# Designing a nanobody against a Psychrobacter repeat protein

The target is a tetratricopeptide repeat protein from Psychrobacter.

Target sequence: MTLLITSLIRKTTLFLAAATLSVSAMASDFNQVQREANQGNAIAQAMFGVMYDLSKGVPQDYTKAAVWYEKAANQGLAKSQYNLGVMYANGEGVRQNTATAKEWFGKACDNGNQGGCDTYRKLNQR

Starting nanobody, numbered sequentially along its chain: QVQLVESGGSLVQPGGSLRLSCAASGRTSIIRTMGWFRQAPGKEREFVAAINWRIGVTNYADSAKGRFTLSRDNTKNTVYLQMNSLKPDDTAVYYCAAGTDYEISTSADDYDYWGQGTQVTVSS

The two are predicted to dock like this:
């Protein structure tokens, strides 16, 4: 239902982030993505993860990034599973935990993310 | 917001070695991947190697495996490409690239920041 709106907002936010935006326009996009993410939209949750991770329109906050990535990752978004795996591997926003990182990379691999497959394999060679 | 400066390109004999450097400056906290592409005359820019900035996982093009080694110095925001056993086919302009995605991509379109390039020439 909201996936088409969230997809359009995500594309618009990425496009407009490459251009100068008014404060009012940025605040409106943020609030709309936040409502979608709070309502359980996985793509919006992943977008919030990226926004806090890369400081896109908000101050960088790895703890918030990890929370939002985990919500999206629990819904099976392979890219968020991979990103969360990286955060556990380095202890960014979460307590460092290699076993948990491997689990998330494995799930990302199972969901078609090649980076997850490659990383899982490499970490098992340690 | 991110500037990349390559160095180390040179003229070398076949079988020789070169070490390329790429220093990142500016807003480097958003870099998640860094790597190298190359472009020979009359060809499209092609992937050589890249590294995940956080966990050190690397990926190499088939043409680079076993001959090239990518490494990074976390304290200098710099990546290095050690190129050994150089062949005339390795002659190209080498470009440093950086992206904000944790996943390494072999597509140039997925990298947001680029250096000016450094020429590598392997004499026949």
């Amino acid at each position: 239902m909201t996936l088409l709106i969230t997809s359009l907002i995500r594309k618009t936010t990425l496009f407009l982030a490459a251009a100068t935006l008014s404060v009012s326009a940025m605040a409106s996009d943020f609030n709309q993505v936040q409502r979608e993410a709070n309502q359980g939209n996985a793509i919006a949750q992943a977008m919030f993860g990226v926004m806090y991770d890369l400081s896109k329109g908000v101050p960088q906050d790895y703890t918030k990034a990890a929370v939002w990535y985990e919500k999206a990752a629990n819904q099976g978004l392979a890219k968020s599973q991979y990103n969360l795996g990286v955060m556990y591997a380095n202890g960014e926003g979460v307590r460092q935990n290699t076993a948990t990182a491997k689990e998330w990379f494995g799930k990302a691999c199972d969901n078609g993310n090649q980076g997850g497959c490659d990383t899982y394999r490499k970490l098992n060679q340690r | 917001q991110v500037q990349l400066v390559e160095s180390g390109g040179s003229l070398v004999q076949p079988g020789g070695s070169l070490r390329l450097s790429c220093a990142a400056s500016g807003r480097t906290s958003i870099i998640r991947t860094m790597g190298w592409f190359r472009q020979a005359p009359g060809k499209e820019r092609e992937f050589v190697a890249a590294i995940n900035w956080r966990i050190g996982v690397t990926n190499y093009a088939d043409s680079a495996k076993g001959r090239f080694t990518l490494s990074r110095d976390n304290t200098k925001n710099t990546v290095y490409l050690q190129m050994n056993s150089l062949k005339p086919d390795d002659t190209a302009v080498y470009y440093c690239a950086a992206g904000t995605d944790y996943e390494i991509s072999t597509s140039a379109d997925d990298y947001d920041y680029w250096g000016q390039g450094t020429q590598v020439t392997v004499s026949s």

Every structure and binding effect described here is a computed prediction, not a measurement.

## The CDR2 and CDR3 loops

Q: What happens when the binder's CDR2 changes asparagine 52 to aspartate and threonine 58 to serine?

A: Predicted affinity is lower. Originally, Asn52 only grazes target Tyr82 and Val86, and Thr58 brushes target Lys122. The variant has no reliable placement on the target, so its new contacts are unknown, though a negative charge may sit poorly beside that largely nonpolar patch. The starting sequence remains the working design.

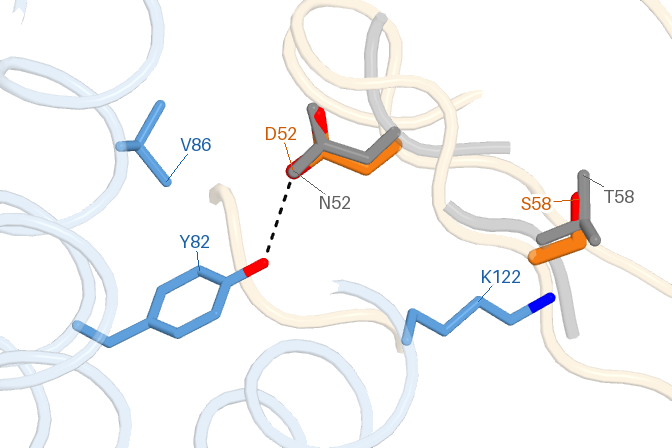
Asparagine 52 to aspartate and threonine 58 to serine, with old side chains gray, new ones orange, and target Tyr82, Val86 and Lys122 blue. These views use one predicted model apiece and draw its polar contacts as dashes; the text counts only contacts that most of the models share.

Q: What about valine 57 to isoleucine in CDR2, with tyrosine 102 to phenylalanine in CDR3?

A: The pair lowers predicted affinity and is dropped. Val57 rests against target Lys122, while Tyr102 nestles among the target's helical Asp53, Tyr82, Asn83 and Val86 and hydrogen-bonds to Asp53. Phenylalanine keeps the ring but lacks the hydroxyl, a plausible cost, though the variant's position is uncertain.

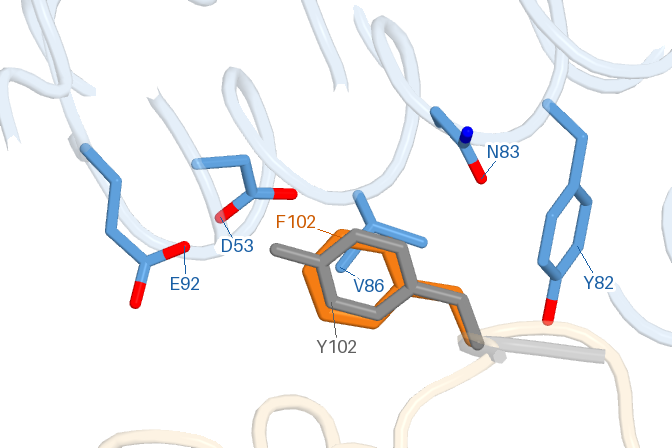
Tyrosine 102 to phenylalanine among target Asp53, Tyr82, Asn83 and Val86.

Q: How does tyrosine 102 to phenylalanine fare alongside aspartate 101 to serine?

A: Predicted affinity is again lower, and neither change is kept. Binder Asp101 forms a salt bridge with target Lys79, which neutral serine cannot replace. No clear binding arrangement emerges, perhaps because neighbouring polar anchors in CDR3 disappear together.

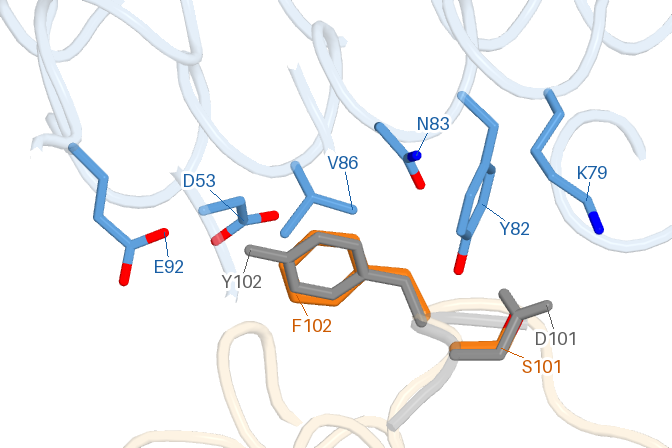
Aspartate 101 to serine and tyrosine 102 to phenylalanine, near target Asp53, Lys79 and Tyr82.

## The salt bridges and their neighbours

Q: What follows from arginine 32 to glycine in CDR1 and glutamate 103 to arginine in CDR3?

A: This trial gives lower predicted affinity, so the working design stands. Arg32 makes a salt bridge with target Asp53, hydrogen-bonds to its backbone and leans on target Leu54. Glu103 pairs with target Lys79, lies against Tyr82 and hydrogen-bonds to Asn113. The new contacts are unresolved, but glycine offers no side chain, and arginine may repel Lys79.

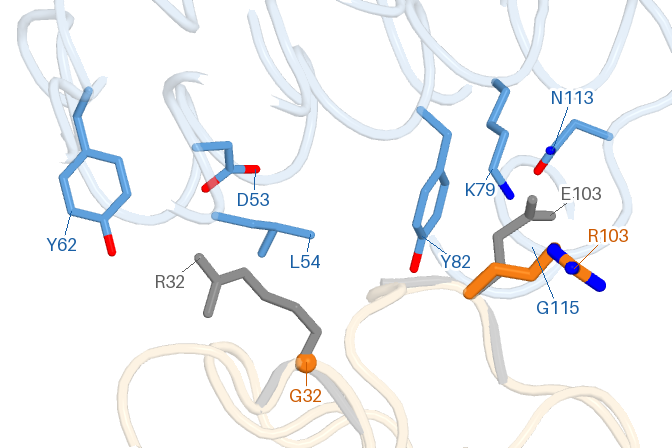
Arginine 32 to glycine and glutamate 103 to arginine, overlaid on the earlier pose near target Asp53 and Lys79.

Q: And isoleucine 30 to tyrosine in CDR1, with glutamate 103 to tyrosine?

A: Predicted affinity comes out lower, and both are discarded. Binder Ile30 makes a hydrophobic contact with target Leu54, where tyrosine may be too bulky. At position 103, tyrosine lacks the charge that complements target Lys79. The variant cannot be placed well enough to check either idea.

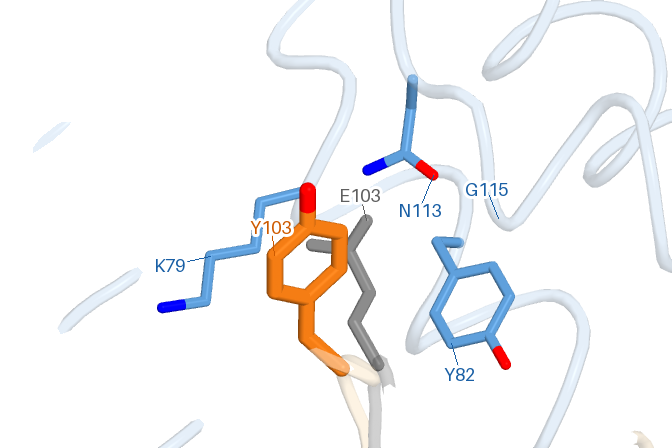
Glutamate 103 to tyrosine beside target Lys79, Tyr82 and Asn113.

Q: How does CDR3 respond to glutamate 103 to leucine and isoleucine 104 to proline?

A: With lower predicted affinity, this variant is set aside. Leucine's side chain can make neither Glu103's salt bridge nor its hydrogen bond. Ile104 has no lasting contact with the target, but proline could reshape the loop. The resulting geometry is unclear.

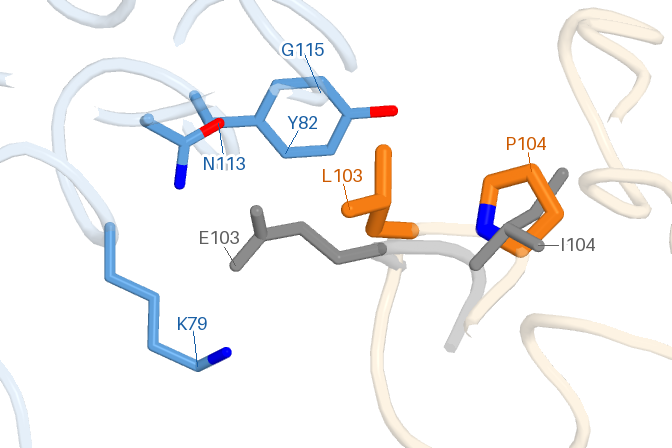
Glutamate 103 to leucine and isoleucine 104 to proline, overlaid on the earlier pose near target Lys79 and Asn113.

Q: What do arginine 32 to aspartate and tyrosine 102 to asparagine do?

A: They lower predicted affinity and are not retained. Both original residues hold target Asp53, and the variant finds no convincing fit. Aspartate would face a like charge, while asparagine probably cannot fill the space of tyrosine's ring.

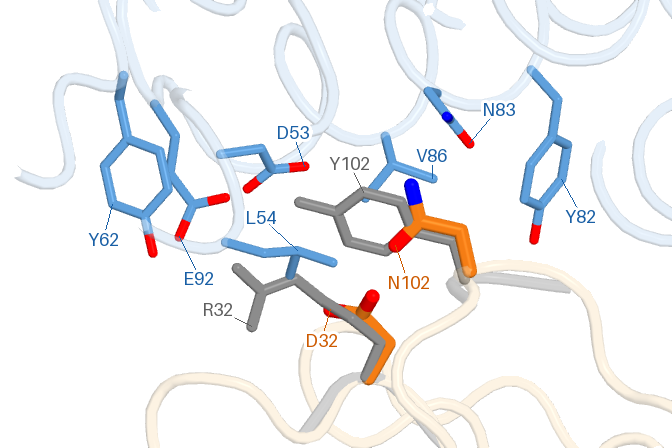
Arginine 32 to aspartate and tyrosine 102 to asparagine, overlaid on the earlier pose near target Asp53 and Tyr82.

## Around target Leu54 and Lys122

Q: What is the effect of valine 57 to isoleucine with threonine 100 to serine?

A: Predicted affinity is lower, leaving the working design unchanged. Isoleucine adds a carbon where Val57 meets target Lys122, and serine removes one where CDR3's Thr100 meets target Leu54. With no dependable structure for the variant, the contacts do not explain why such mild changes hurt.

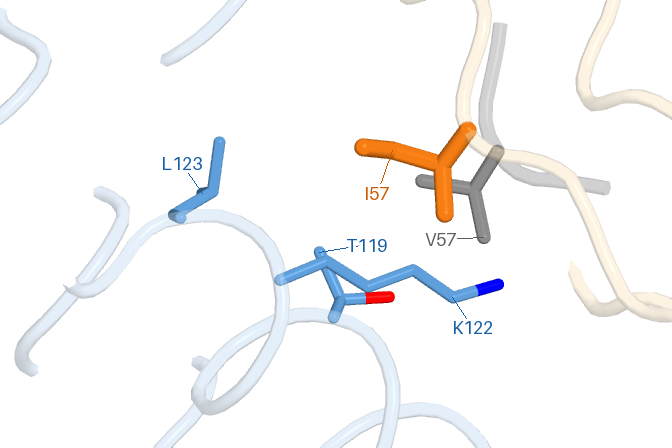
Valine 57 to isoleucine near target Thr119, Lys122 and Leu123.

Q: How about arginine 32 to leucine and glutamate 103 to tyrosine?

A: The result is lower predicted affinity, and the pair is dropped. Both replacements could in principle preserve packing, against target Leu54 and Tyr82 respectively, yet no settled complex appears. Losing the salt bridges to target Asp53 and Lys79 is a likely reason.

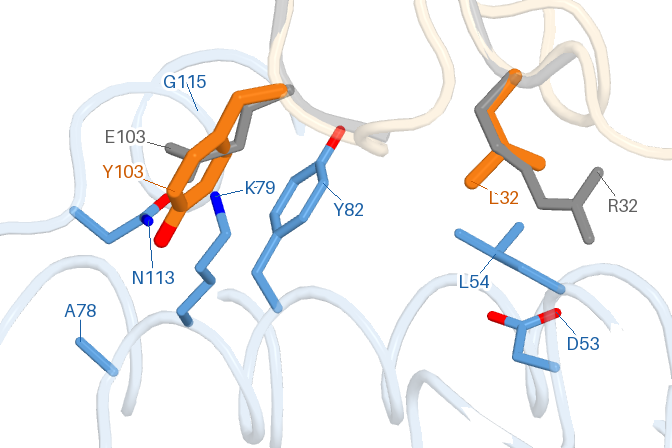
Arginine 32 to leucine and glutamate 103 to tyrosine, overlaid on the earlier pose near target Asp53, Leu54 and Lys79.

Q: What comes of isoleucine 30 to tyrosine with aspartate 101 to alanine?

A: Together they lower predicted affinity, so neither stays. Alanine gives up Asp101's attraction to target Lys79, and tyrosine may disturb the fit Ile30 has against target Leu54. Where the new side chains sit is uncertain.

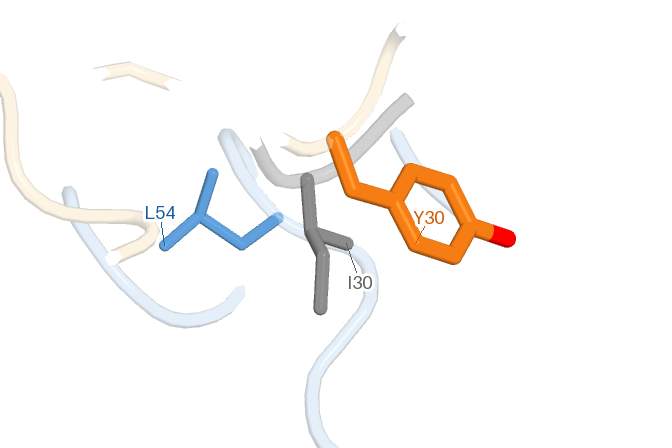
Isoleucine 30 to tyrosine beside target Leu54.

Q: What if CDR3 changes threonine 100 to tyrosine and tyrosine 102 to phenylalanine?

A: Predicted affinity is lower than for the working design, which is kept. A large ring replacing Thr100 may crowd target Leu54, and phenylalanine cannot supply Tyr102's hydrogen bond to target Asp53. The variant has no well-defined position.

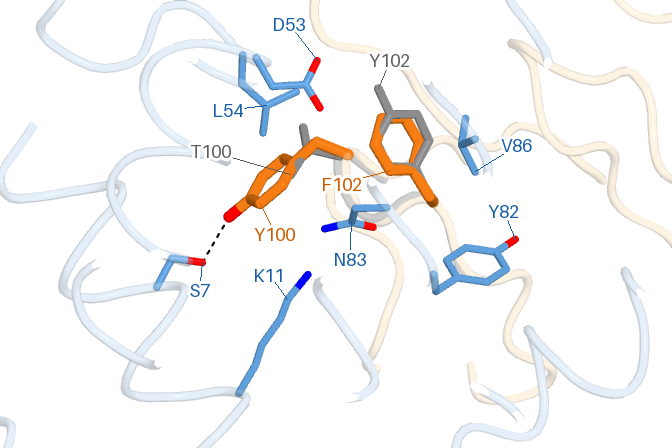
Threonine 100 to tyrosine and tyrosine 102 to phenylalanine, near target Asp53, Leu54 and Tyr82.

Q: How do valine 57 to isoleucine and glutamate 103 to tyrosine combine?

A: This pairing also has lower predicted affinity and is discarded. It adds bulk where Val57 touches target Lys122 and removes a charge facing target Lys79, leaving no trustworthy arrangement. Both changes have appeared with other partners, but never alone, so their costs cannot be separated.

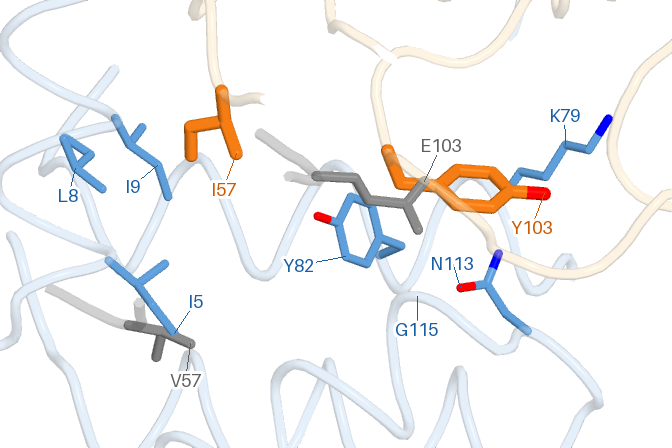
Valine 57 to isoleucine and glutamate 103 to tyrosine, with target Lys79, Tyr82 and Asn113.

## From target Asp53 to Val86

Q: What happens with arginine 27 to lysine and arginine 32 to lysine, both in CDR1?

A: Predicted affinity is far higher, and this becomes the working design. Where Arg27 hydrogen-bonds to the backbone of target Leu54, Lys27 bonds to Ser55 in the adjoining target loop. Lys32 keeps the salt bridge to target Asp53 but gives up Arg32's backbone hydrogen bond and its contact with Leu54.

Elsewhere, binder Ser29 gains a hydrogen bond to target Gln60, while binder Arg54 loses its hydrogen bond to target Tyr62 and its packing against Val86. Lysine carries the same charge on a smaller tip, which may let CDR1 settle more comfortably. Neither change can take the credit alone.

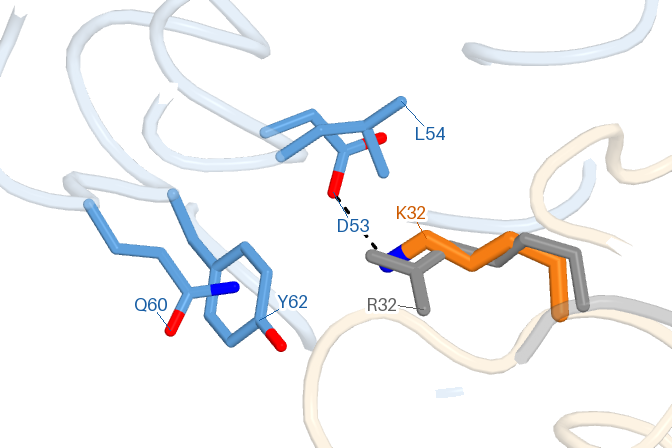
Arginine 32 to lysine near target Asp53, Leu54, Gln60 and Tyr62.

Q: From there, what do isoleucine 55 to threonine in CDR2 and tyrosine 102 to phenylalanine do?

A: They make predicted affinity far lower and are rejected. Ile55 and Tyr102 both press against target Val86. Threonine offers less hydrophobic surface there, and phenylalanine again lacks the hydroxyl for target Asp53. Either could explain why the variant has no clear placement.

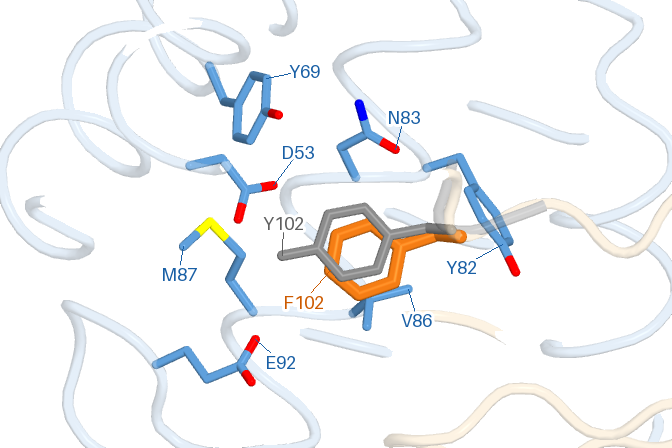
Tyrosine 102 to phenylalanine among target Asp53, Tyr82, Asn83 and Val86.

Q: What about isoleucine 30 to phenylalanine with asparagine 52 to arginine?

A: Much lower predicted affinity leaves the working design in place. Phenylalanine may fit target Leu54 less well than Ile30 does, and arginine may be too long or too charged where Asn52 skims target Tyr82 and Val86. The new contacts cannot be assigned.

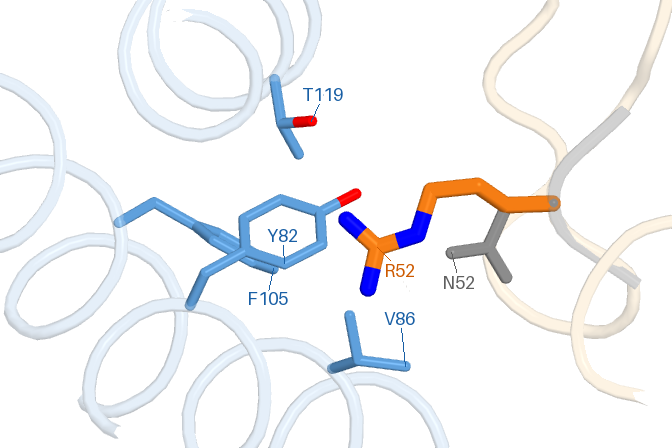
Asparagine 52 to arginine, overlaid on the earlier pose near target Tyr82, Val86 and Phe105.

Q: How do lysine 32 to asparagine and glutamate 103 to proline fare?

A: Predicted affinity is sharply lower, and neither is carried forward. The changes remove the charges that pair with target Asp53 and Lys79, and proline may also distort CDR3. The complex is left poorly defined.

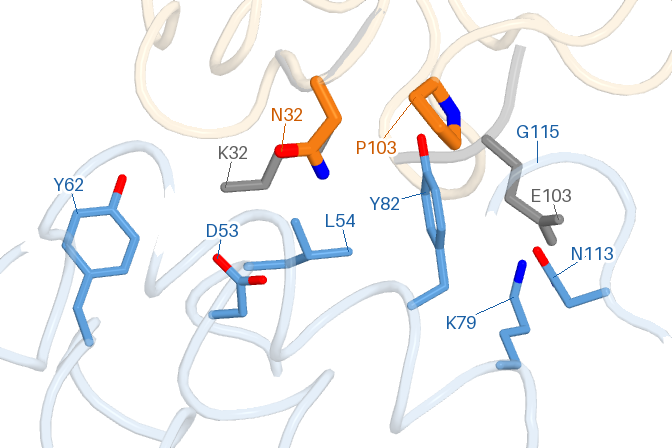
Lysine 32 to asparagine and glutamate 103 to proline, overlaid on the earlier pose near target Asp53 and Lys79.

Q: And lysine 32 to leucine, with arginine 54 to glycine in CDR2?

A: This trial also gives far lower predicted affinity and is set aside. Binder Arg54 lies along target Asn90 and Glu92, forming a salt bridge with the latter, while Lys32 pairs with target Asp53. The variant lacks a credible fit, plausibly because both target acids lose their charged partners.

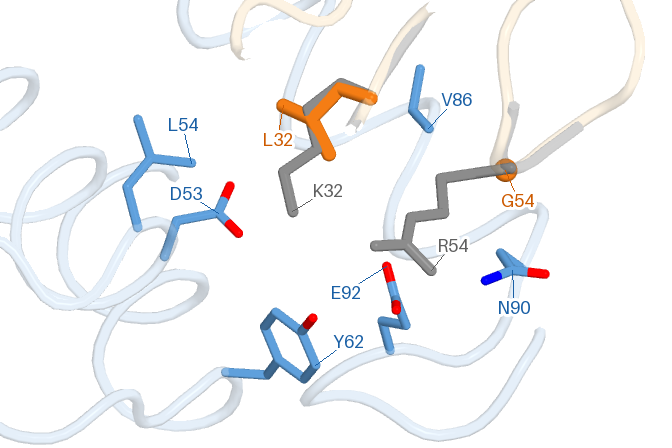
Lysine 32 to leucine and arginine 54 to glycine, overlaid on the earlier pose near target Asp53, Asn90 and Glu92.

Q: What follows from asparagine 52 to glutamine and asparagine 59 to aspartate in CDR2?

A: Predicted affinity is higher, and both changes join the working design. Gln52 packs against target Val86, which Asn52 only grazes, and binder Arg54 regains its own contact with Val86. Glutamine's extra carbon may supply reach without the charge that aspartate or arginine brings. Asn59 has no consistent contact, whereas Asp59 just reaches target Lys122 and may add a weak attraction. The trial does not separate these contributions.

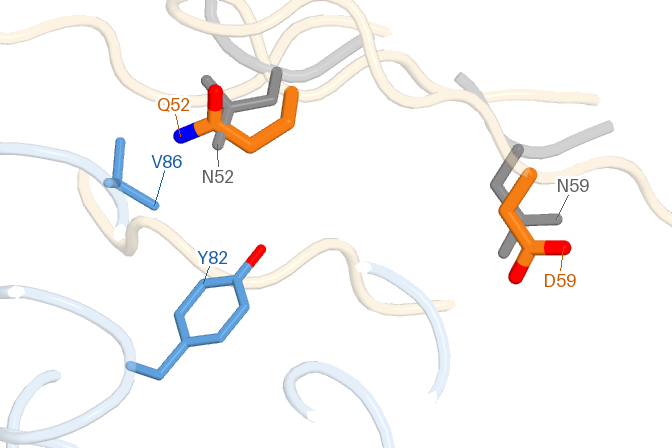
Asparagine 52 to glutamine and asparagine 59 to aspartate, with target Tyr82 and Val86.

## The whole interface

The best design carries arginine 27 to lysine, arginine 32 to lysine, asparagine 52 to glutamine and asparagine 59 to aspartate. Its predicted affinity is far higher than the starting nanobody's, and its interface is modelled with confidence.

Final sequence: QVQLVESGGSLVQPGGSLRLSCAASGKTSIIKTMGWFRQAPGKEREFVAAIQWRIGVTDYADSAKGRFTLSRDNTKNTVYLQMNSLKPDDTAVYYCAAGTDYEISTSADDYDYWGQGTQVTVSS

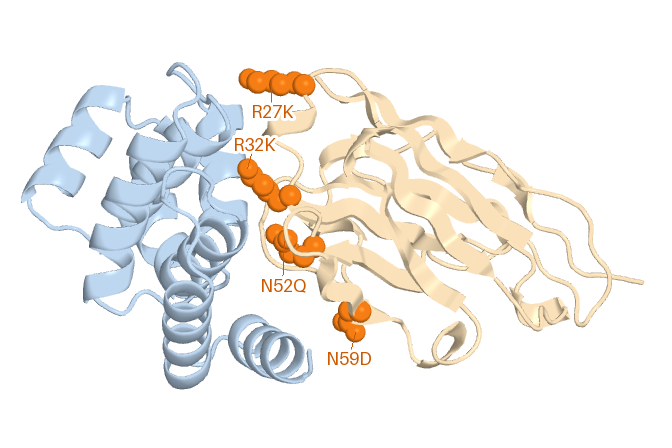
The final complex, with the target pale blue, the binder pale orange and side chains that differ from the start as orange spheres.

Because every trial pairs changes, preferences at single positions are inferences. The predictions favor a binder that matches the target's charges: lysine at 32 for target Asp53, arginine at 54 for target Glu92, and acidic side chains at 101 and 103 for target Lys79. They also favor tyrosine at 102, with its ring against the target's helices and its hydroxyl available to Asp53.

Around these anchors, the favored binder places Ile30 and Thr100 against target Leu54, Gln52 and Ile55 against target Val86, and Val57 against target Lys122, with Asp59 nearby. In CDR1, Lys27 accompanies Lys32, and Ser29 hydrogen-bonds to target Gln60.

The predictions disfavor removing or reversing the paired charges, dropping the hydroxyl at binder position 102, putting aromatic rings at 30 or 100, adding bulk at 57, or placing a charge at 52. What they reward is modest adjustment of CDR1 and CDR2 that leaves the salt bridges and CDR3 intact.